User: This minibinder is designed against the LPS-assembly lipoprotein LptE from Pseudomonadota. How does it sit on its target?

Target: MLLKKYQRLFLLLLSLCVMNACGFKPRGALALSDEYSPVYIQQNNMFELARDIKRVLLSNKVSVAESKQSSKIQLTLITDARERRVLSVDANGRAREYLLTYKVRFSIQNNTSTIKAELAESKSNEYTIALTRSLLFDPDAVLAASTESDILYKDMRRDAARSILLKLQALSKPTRS

Starting design: SNMRVILITRDKRTGRIDSQVITLPNEDEDIAVDFAKSVVRQREGSDDEPDEEIDDEGNKILRYNIGDRDYIIYIIRQ

Modelled complex:
Amino acid sequence: MLLKKYQRLFLLLLSLCVMNACGFKPRGALALSDEYSPVYIQQNNMFELARDIKRVLLSNKVSVAESKQSSKIQLTLITDARERRVLSVDANGRAREYLLTYKVRFSIQNNTSTIKAELAESKSNEYTIALTRSLLFDPDAVLAASTESDILYKDMRRDAARSILLKLQALSKPTRS
Amino acid sequence: SNMRVILITRDKRTGRIDSQVITLPNEDEDIAVDFAKSVVRQREGSDDEPDEEIDDEGNKILRYNIGDRDYIIYIIRQ
Repeated sequence: MLLKKYQRLFLLLLSLCVMNACGFKPRGALALSDEYSPVYIQQNNMFELARDIKRVLLSNKVSVAESKQSSKIQLTLITDARERRVLSVDANGRAREYLLTYKVRFSIQNNTSTIKAELAESKSNEYTIALTRSLLFDPDAVLAASTESDILYKDMRRDAARSILLKLQALSKPTRS
Repeated sequence: SNMRVILITRDKRTGRIDSQVITLPNEDEDIAVDFAKSVVRQREGSDDEPDEEIDDEGNKILRYNIGDRDYIIYIIRQ
């Protein structure tokens, strides 16, 4: 009697473990090869973007170099910019909708002898990312709208960081021709 | 040729529409398609394949319906 209850409880615990183990694949678990790790992030006054990129790299097992000389890849952040535009107004001429835009320009260079040859031949290794979010403005909830704007910009910056990682991953793969 | 990936997402619960545009210099269409798929895979944690079609202007379009979100992605040669 007690033995059958213990066996049923044990089987239940085992099934819970199996379910959790099968469902726990982390997103972005595309391992980067050692061939383009570590990455050096070169930037000027884009500390929040650089921090978010570093976090994304580390969480995907890509090490970050402290100098260009110790890196396999140099990621150069050229600019980032926030923009807000009015999309629509209400009957009183007050803003009703905003378009929030976050733009990033960056370049990627391999620090091997091969990258020097490619850089001399290619003039357009600069990438651009532009993300937009719409924000509905409620004049009765101005503080909530300000908070949502901050969250949306933070989300766009983090999406940009993730897209930069995906581009680094794509560049590390052999060309398919 | 330069490729442009225009990714548009609609949240079915709120109706919010988000976009991402990335310019890919000196890439071909297959690379741009693979990149677009990788963005969706990363965002959703899903290996679902998109429905692929071609619009009236010859641009490839990728469509996803994953959970509470719809995706439409234009792959444009510039």

Advisor: The binder's second strand pairs with a target strand, making backbone hydrogen bonds to target Thr128, Ala130 and Thr132. Its first helix rests against a target helix around Leu166. Binder Asp18, Glu27 and Arg43 form salt bridges with target Arg133, Lys167 and Asp159, respectively. All structures and outcomes here are computed predictions, not measurements.

User: What happens in a trial combining binder mutations Asp18 to Pro, Thr23 to Ile and Glu44 to Arg?

Advisor: Predicted affinity is far lower, and no reliable pose emerges. Proline cannot keep the salt bridge to target Arg133 and generally disrupts strands, but this trial cannot assign blame to one mutation. The starting design remains the parent sequence, meaning the best so far, on which each trial builds.

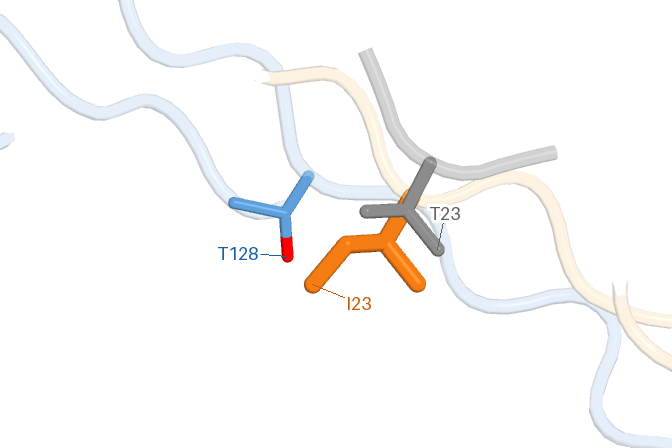
Thr23 to Ile beside target Thr128, with the old side chain gray, the new one orange and target residues blue. The close-ups each come from a single predicted structure, whose polar contacts are dashed; a bond that most other predictions lack is treated as absent in the text.

User: What about Ser19 to Thr?

Advisor: This mutation is predicted to be advantageous, and it joins the parent sequence. Both residues pair backbones with target Thr132 and make a further hydrogen bond to it. With contacts unchanged, the gain may come from threonine's branched side chain, which favors a strand conformation.

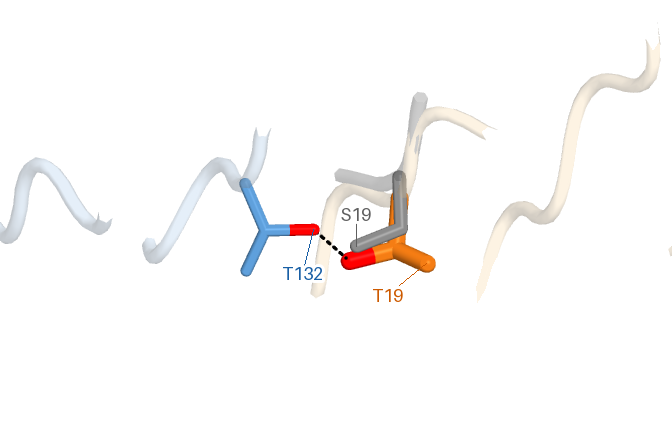
Ser19 to Thr beside target Thr132.

User: How does Arg16 to Phe fare?

Advisor: It is expected to reduce affinity sharply, so Arg16 stays. This strand arginine lies near target Arg133, another positive charge, while phenylalanine only grazes target Ser134. Removing an apparent repulsion might seem helpful, and the contacts do not explain the loss.

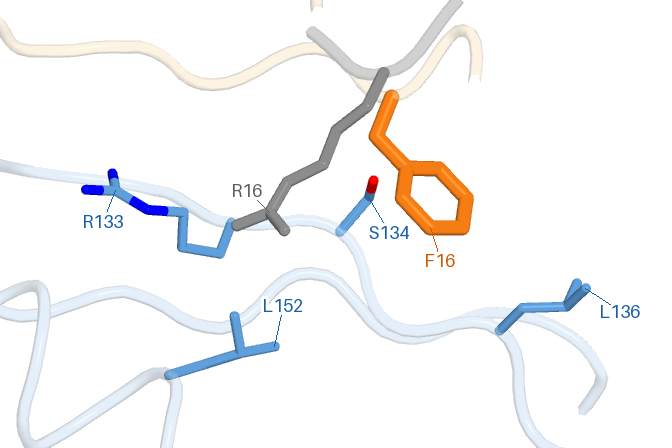
Arg16 to Phe with target Arg133, Ser134, Leu136 and Leu152.

User: And Thr23 to Ile alone?

Advisor: It is predicted to be tolerated, with essentially no change. Isoleucine keeps the backbone hydrogen bond to target Thr128 and also rests against that residue, but the extra contact brings no clear benefit. The parent sequence keeps threonine.

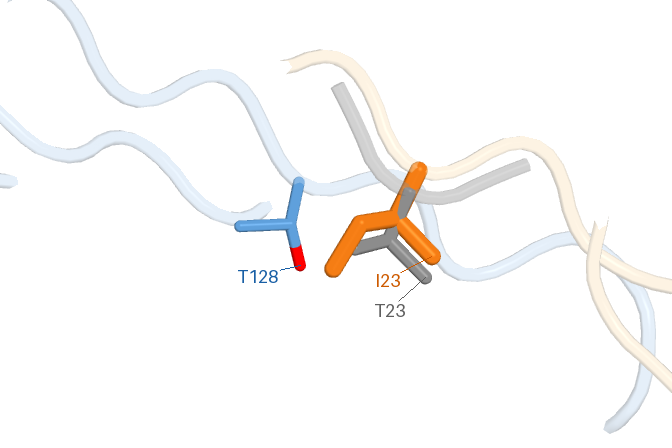
Thr23 to Ile next to target Thr128.

User: What does Pro25 to Asn do?

Advisor: It is predicted to be severely damaging and is dropped. Proline, at the end of the binder strand, nestles against target Asn125, Glu126 and Tyr127, whereas the variant cannot be placed with confidence. The ring may supply both a packing surface and rigidity that asparagine lacks.

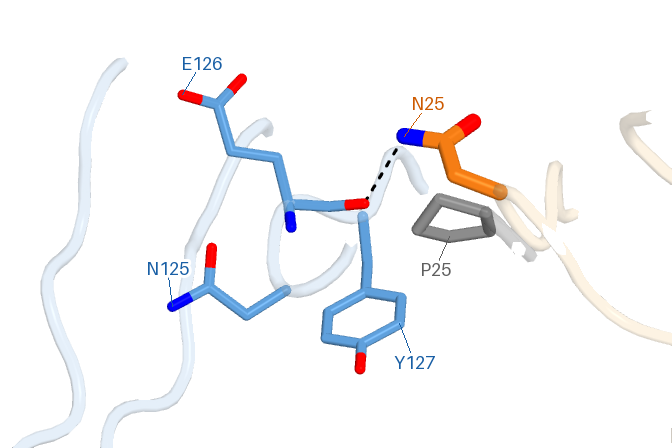
Pro25 to Asn with target Asn125, Glu126 and Tyr127.

User: How about Arg16 to Met?

Advisor: Predicted affinity is lower, so the parent sequence stands. Methionine removes the charge near target Arg133 and just brushes target Ser134. It costs less than phenylalanine, perhaps because its flexible chain better resembles arginine's.

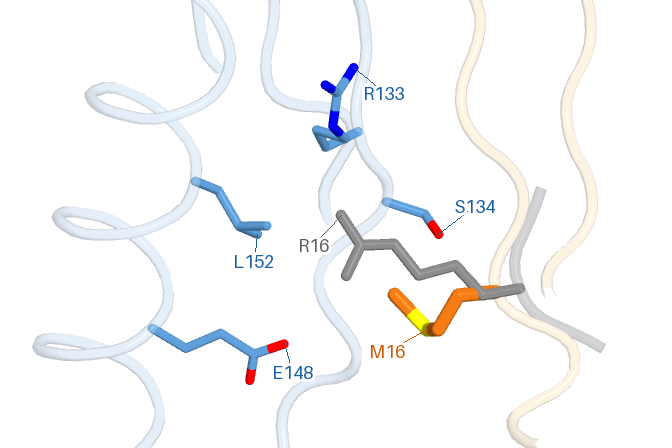
Arg16 to Met with target Arg133, Ser134, Glu148 and Leu152.

User: What comes of Asp18 to Glu, Pro25 to Asn and Gln42 to Trp together?

Advisor: They are expected to reduce affinity greatly, and none is kept. Without a dependable pose, it is unclear whether glutamate preserves the bridge to target Arg133, or tryptophan the packing against target Arg162 and Leu166. Pro25 to Asn could account for the loss alone, so the other mutations cannot be judged.

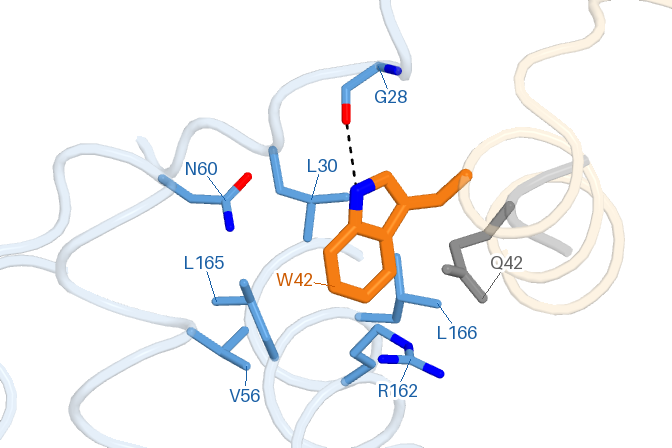
Gln42 to Trp with target residues including Asn60, Arg162, Leu165 and Leu166.

User: And Asp18 to Arg?

Advisor: Predicted affinity is much lower, and aspartate stays. The salt bridge to target Arg133 gives way to a complex with no trustworthy arrangement. The likely reason is that reversing the charge turns attraction into repulsion.

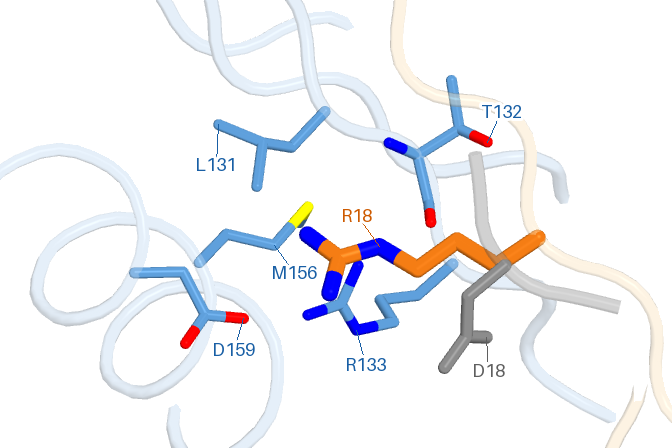
Asp18 to Arg, laid onto the earlier design's pose, with target residues including Arg133, Met156 and Asp159.

User: What about Val21 to Thr, Thr23 to Glu and Gln42 to Tyr?

Advisor: This combination is expected to enhance affinity, and all three enter the parent sequence. On the strand, binder Thr21 and Glu23 keep the backbone bonds to target Ala130 and Thr128, and Glu23 adds packing against the latter. On the helix, Tyr42 lies against target Arg162 and Leu166 as glutamine does, while adding a hydrogen bond to target Asn60 and a backbone hydrogen bond with target Arg27. A ring tipped with a hydroxyl plausibly suits this partly nonpolar, partly polar patch, though no trial isolates its contribution.

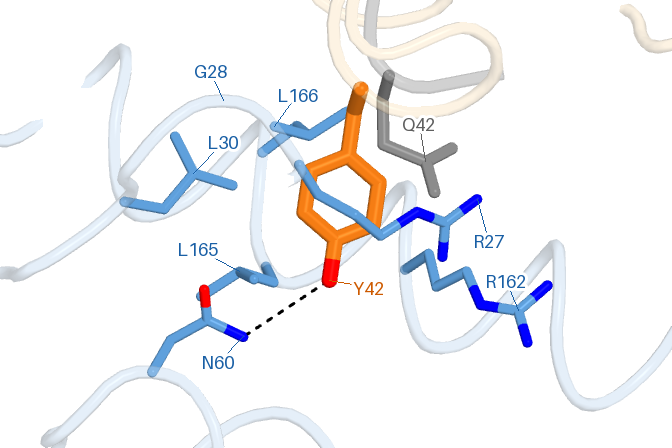
Gln42 to Tyr with target residues including Arg27, Asn60, Arg162 and Leu166.

User: How does Arg16 to Phe fare in this parent sequence?

Advisor: Again it is predicted to be strongly damaging and is left out. Trading the charge near target Arg133 for glancing contact with target Ser134 and Leu136 offers no obvious explanation, but the penalty appears in both backgrounds.

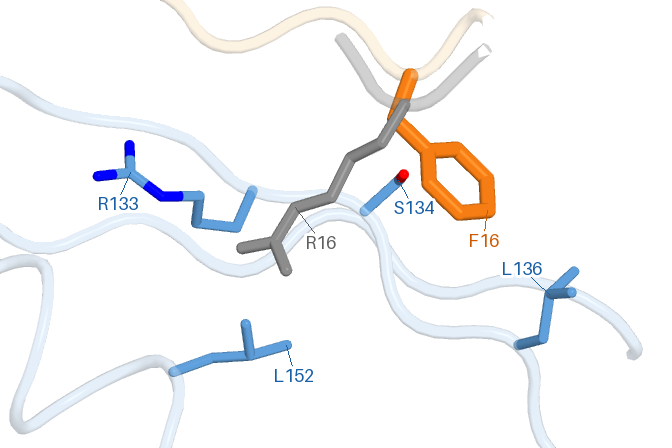
Arg16 to Phe near target Arg133, Ser134, Leu136 and Leu152.

User: What does Ser38 to Lys do?

Advisor: It is expected to reduce affinity, so serine remains. Either residue at this helix position makes only faint contact with target Leu166, which leaves the loss unexplained. One possibility is that added positive charge is unwelcome near target Lys173.

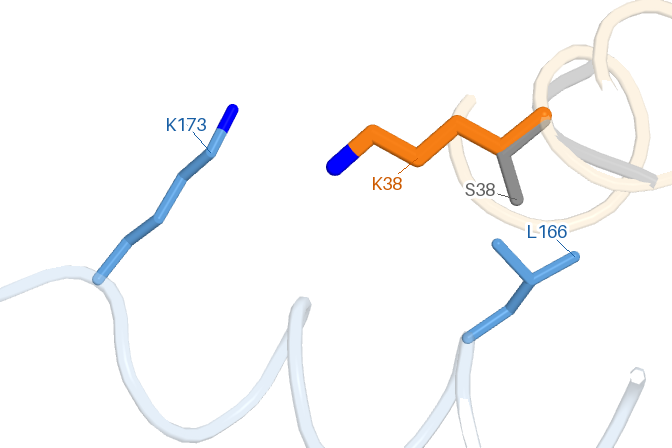
Ser38 to Lys with target Leu166 and Lys173.

User: And a trial of Asp18 to Ser, Thr19 to Ser and Pro25 to Asn?

Advisor: Predicted affinity is far lower, and the set is discarded. Binder Ser18 still touches target Arg133 but loses the salt bridge. Binder Ser19 keeps its bonds to target Thr132 and gains another involving the backbone. Binder Asn25 swaps proline's packing against target Glu126 and Tyr127 for a hydrogen bond to that glutamate's backbone. The new bonds apparently cannot repay what is lost, although each mutation's share is unknown.

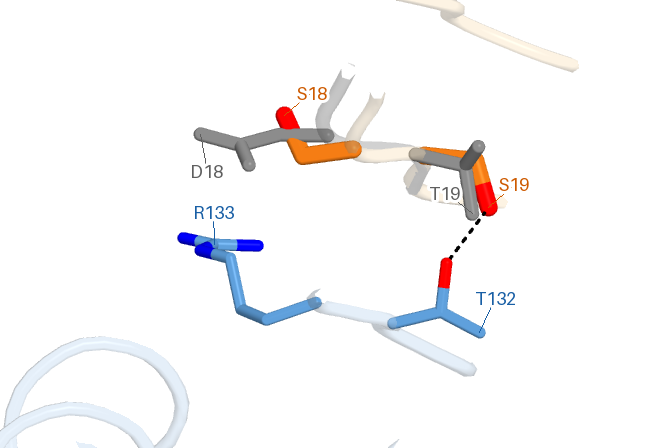
Thr19 to Ser and Asp18 to Ser with target Thr132 and Arg133.

User: How about Arg16 to Glu?

Advisor: The mutation is predicted to be highly damaging, and arginine is retained. A negative charge might be expected to attract target Arg133, yet glutamate makes no lasting target contact. Whatever arginine contributes is not evident from the contacts.

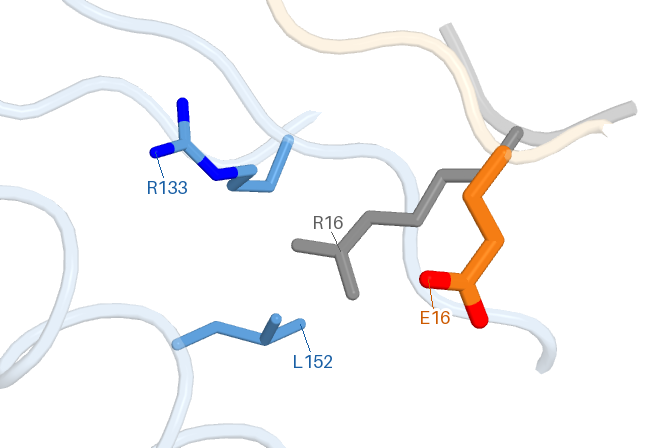
Arg16 to Glu with target Arg133 and Leu152.

User: What happens with Glu44 to Trp?

Advisor: It is expected to reduce affinity substantially and is not adopted. Neither residue at this helix position consistently touches the target, so the interface gives no explanation. A bulky aromatic group might disturb the binder's own structure.

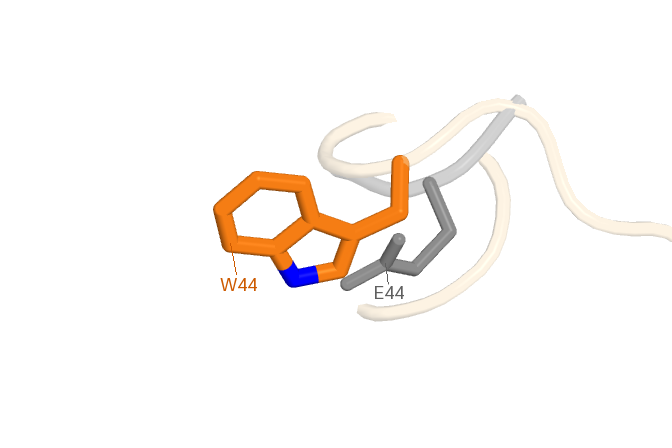
Glu44 to Trp, with no target residue close enough to be drawn.

User: And Glu23 to Leu?

Advisor: Predicted affinity is about the same, so the parent sequence keeps glutamate. Both residues lean on target Thr128 and pair with its backbone. That backbone bond probably matters more here than the side chain's identity.

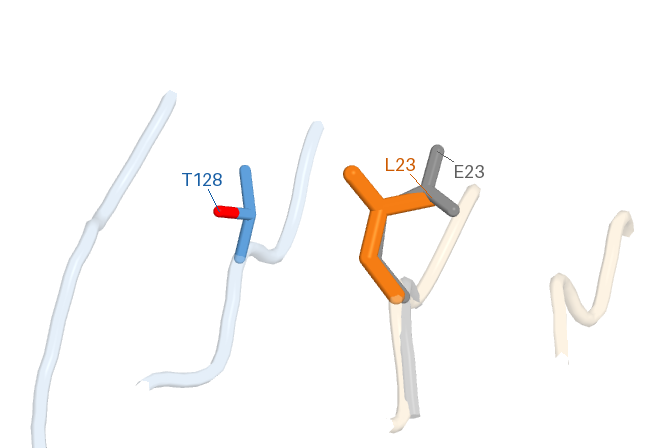
Glu23 to Leu beside target Thr128.

User: What about Asp18 to Tyr, Phe35 to Ile and Gly45 to Leu?

Advisor: Together they are predicted to be very damaging, and none carries forward. In the parent sequence, Asp18 bridges to target Arg133, Phe35 covers target Leu166 and Lys167, and loop residue Gly45 skims target Arg27. The variant has no convincing pose. Losing the charge pair is a plausible cause, but the other mutations may contribute.

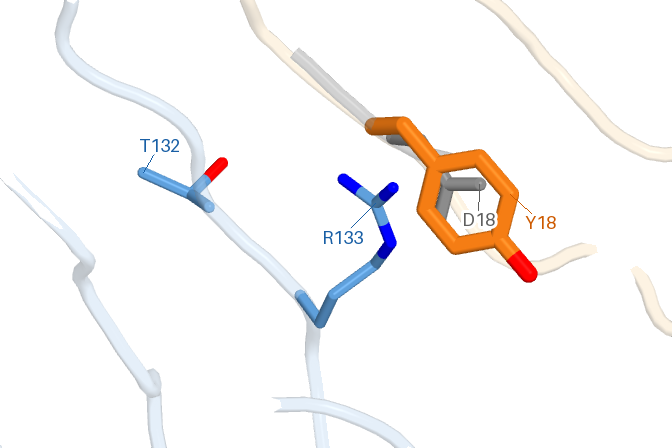
Asp18 to Tyr with target Thr132 and Arg133.

User: How does Gln20 to Leu fare?

Advisor: Predicted affinity is higher, and leucine enters the parent sequence. This strand position gives up a hydrogen bond to target Ser163 while staying against target Leu131. Elsewhere, binder Glu27 gains a hydrogen bond to target Tyr127. A nonpolar partner may suit the target leucine well enough to outweigh the lost bond.

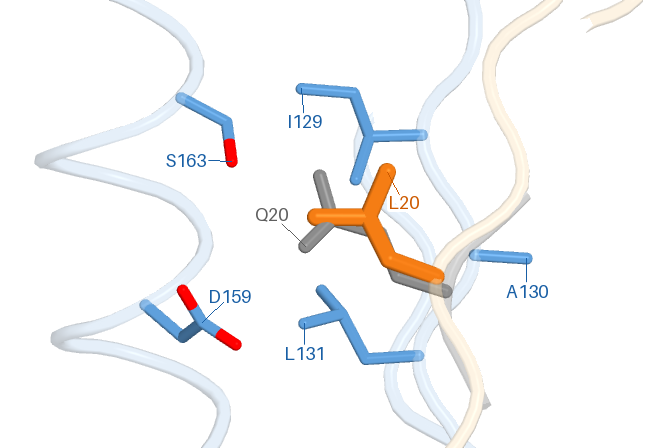
Gln20 to Leu with target residues including Ile129, Leu131 and Ser163.

User: Which design is best overall?

Advisor: It is the one carrying Ser19 to Thr, Gln20 to Leu, Val21 to Thr, Thr23 to Glu and Gln42 to Tyr. Its predicted affinity is far higher than the starting design's, and its interface is modelled with confidence.

Final design: SNMRVILITRDKRTGRIDTLTIELPNEDEDIAVDFAKSVVRYREGSDDEPDEEIDDEGNKILRYNIGDRDYIIYIIRQ

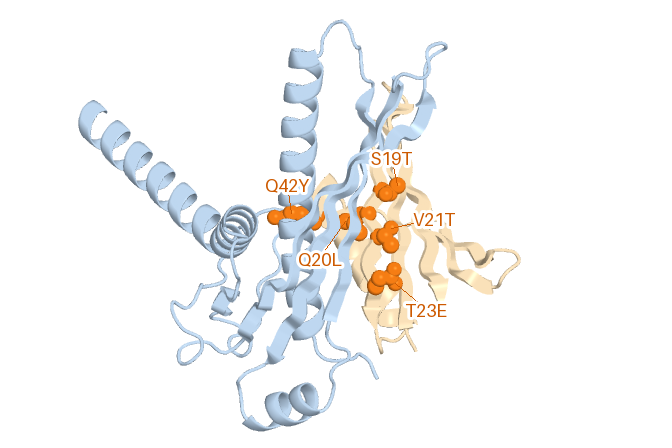
The whole final complex, with the target pale blue, the binder pale orange and side chains that differ from the start as orange spheres.

User: What does this target want from a binder?

Advisor: The predictions favor a strand that pairs with target Thr128, Ala130 and Thr132 through binder positions 23, 21 and 19. Threonine is preferred over serine at 19, while 23 accepts polar or nonpolar side chains. Along that strand, they favor aspartate at 18 for target Arg133, leucine at 20 for target Leu131, and proline at 25 against target Glu126 and Tyr127. Binder Ile22 and Leu24 add nonpolar packing, though neither is varied.

On the binder helix, the best model places nonpolar Phe35 and Val39 against target Leu166, with Tyr42 packing there too and reaching target Asn60. Support for that tyrosine, as for binder Thr21, comes only from a combined trial. Binder Glu27 and Arg43, also never varied, supply opposite charges for target Lys167 and Asp159.

The predictions disfavor losing the negative charge at binder position 18, or placing asparagine at 25, lysine at 38 or tryptophan at 44. They also favor keeping binder Arg16 over phenylalanine, methionine or glutamate, despite the like charge beside it on the target.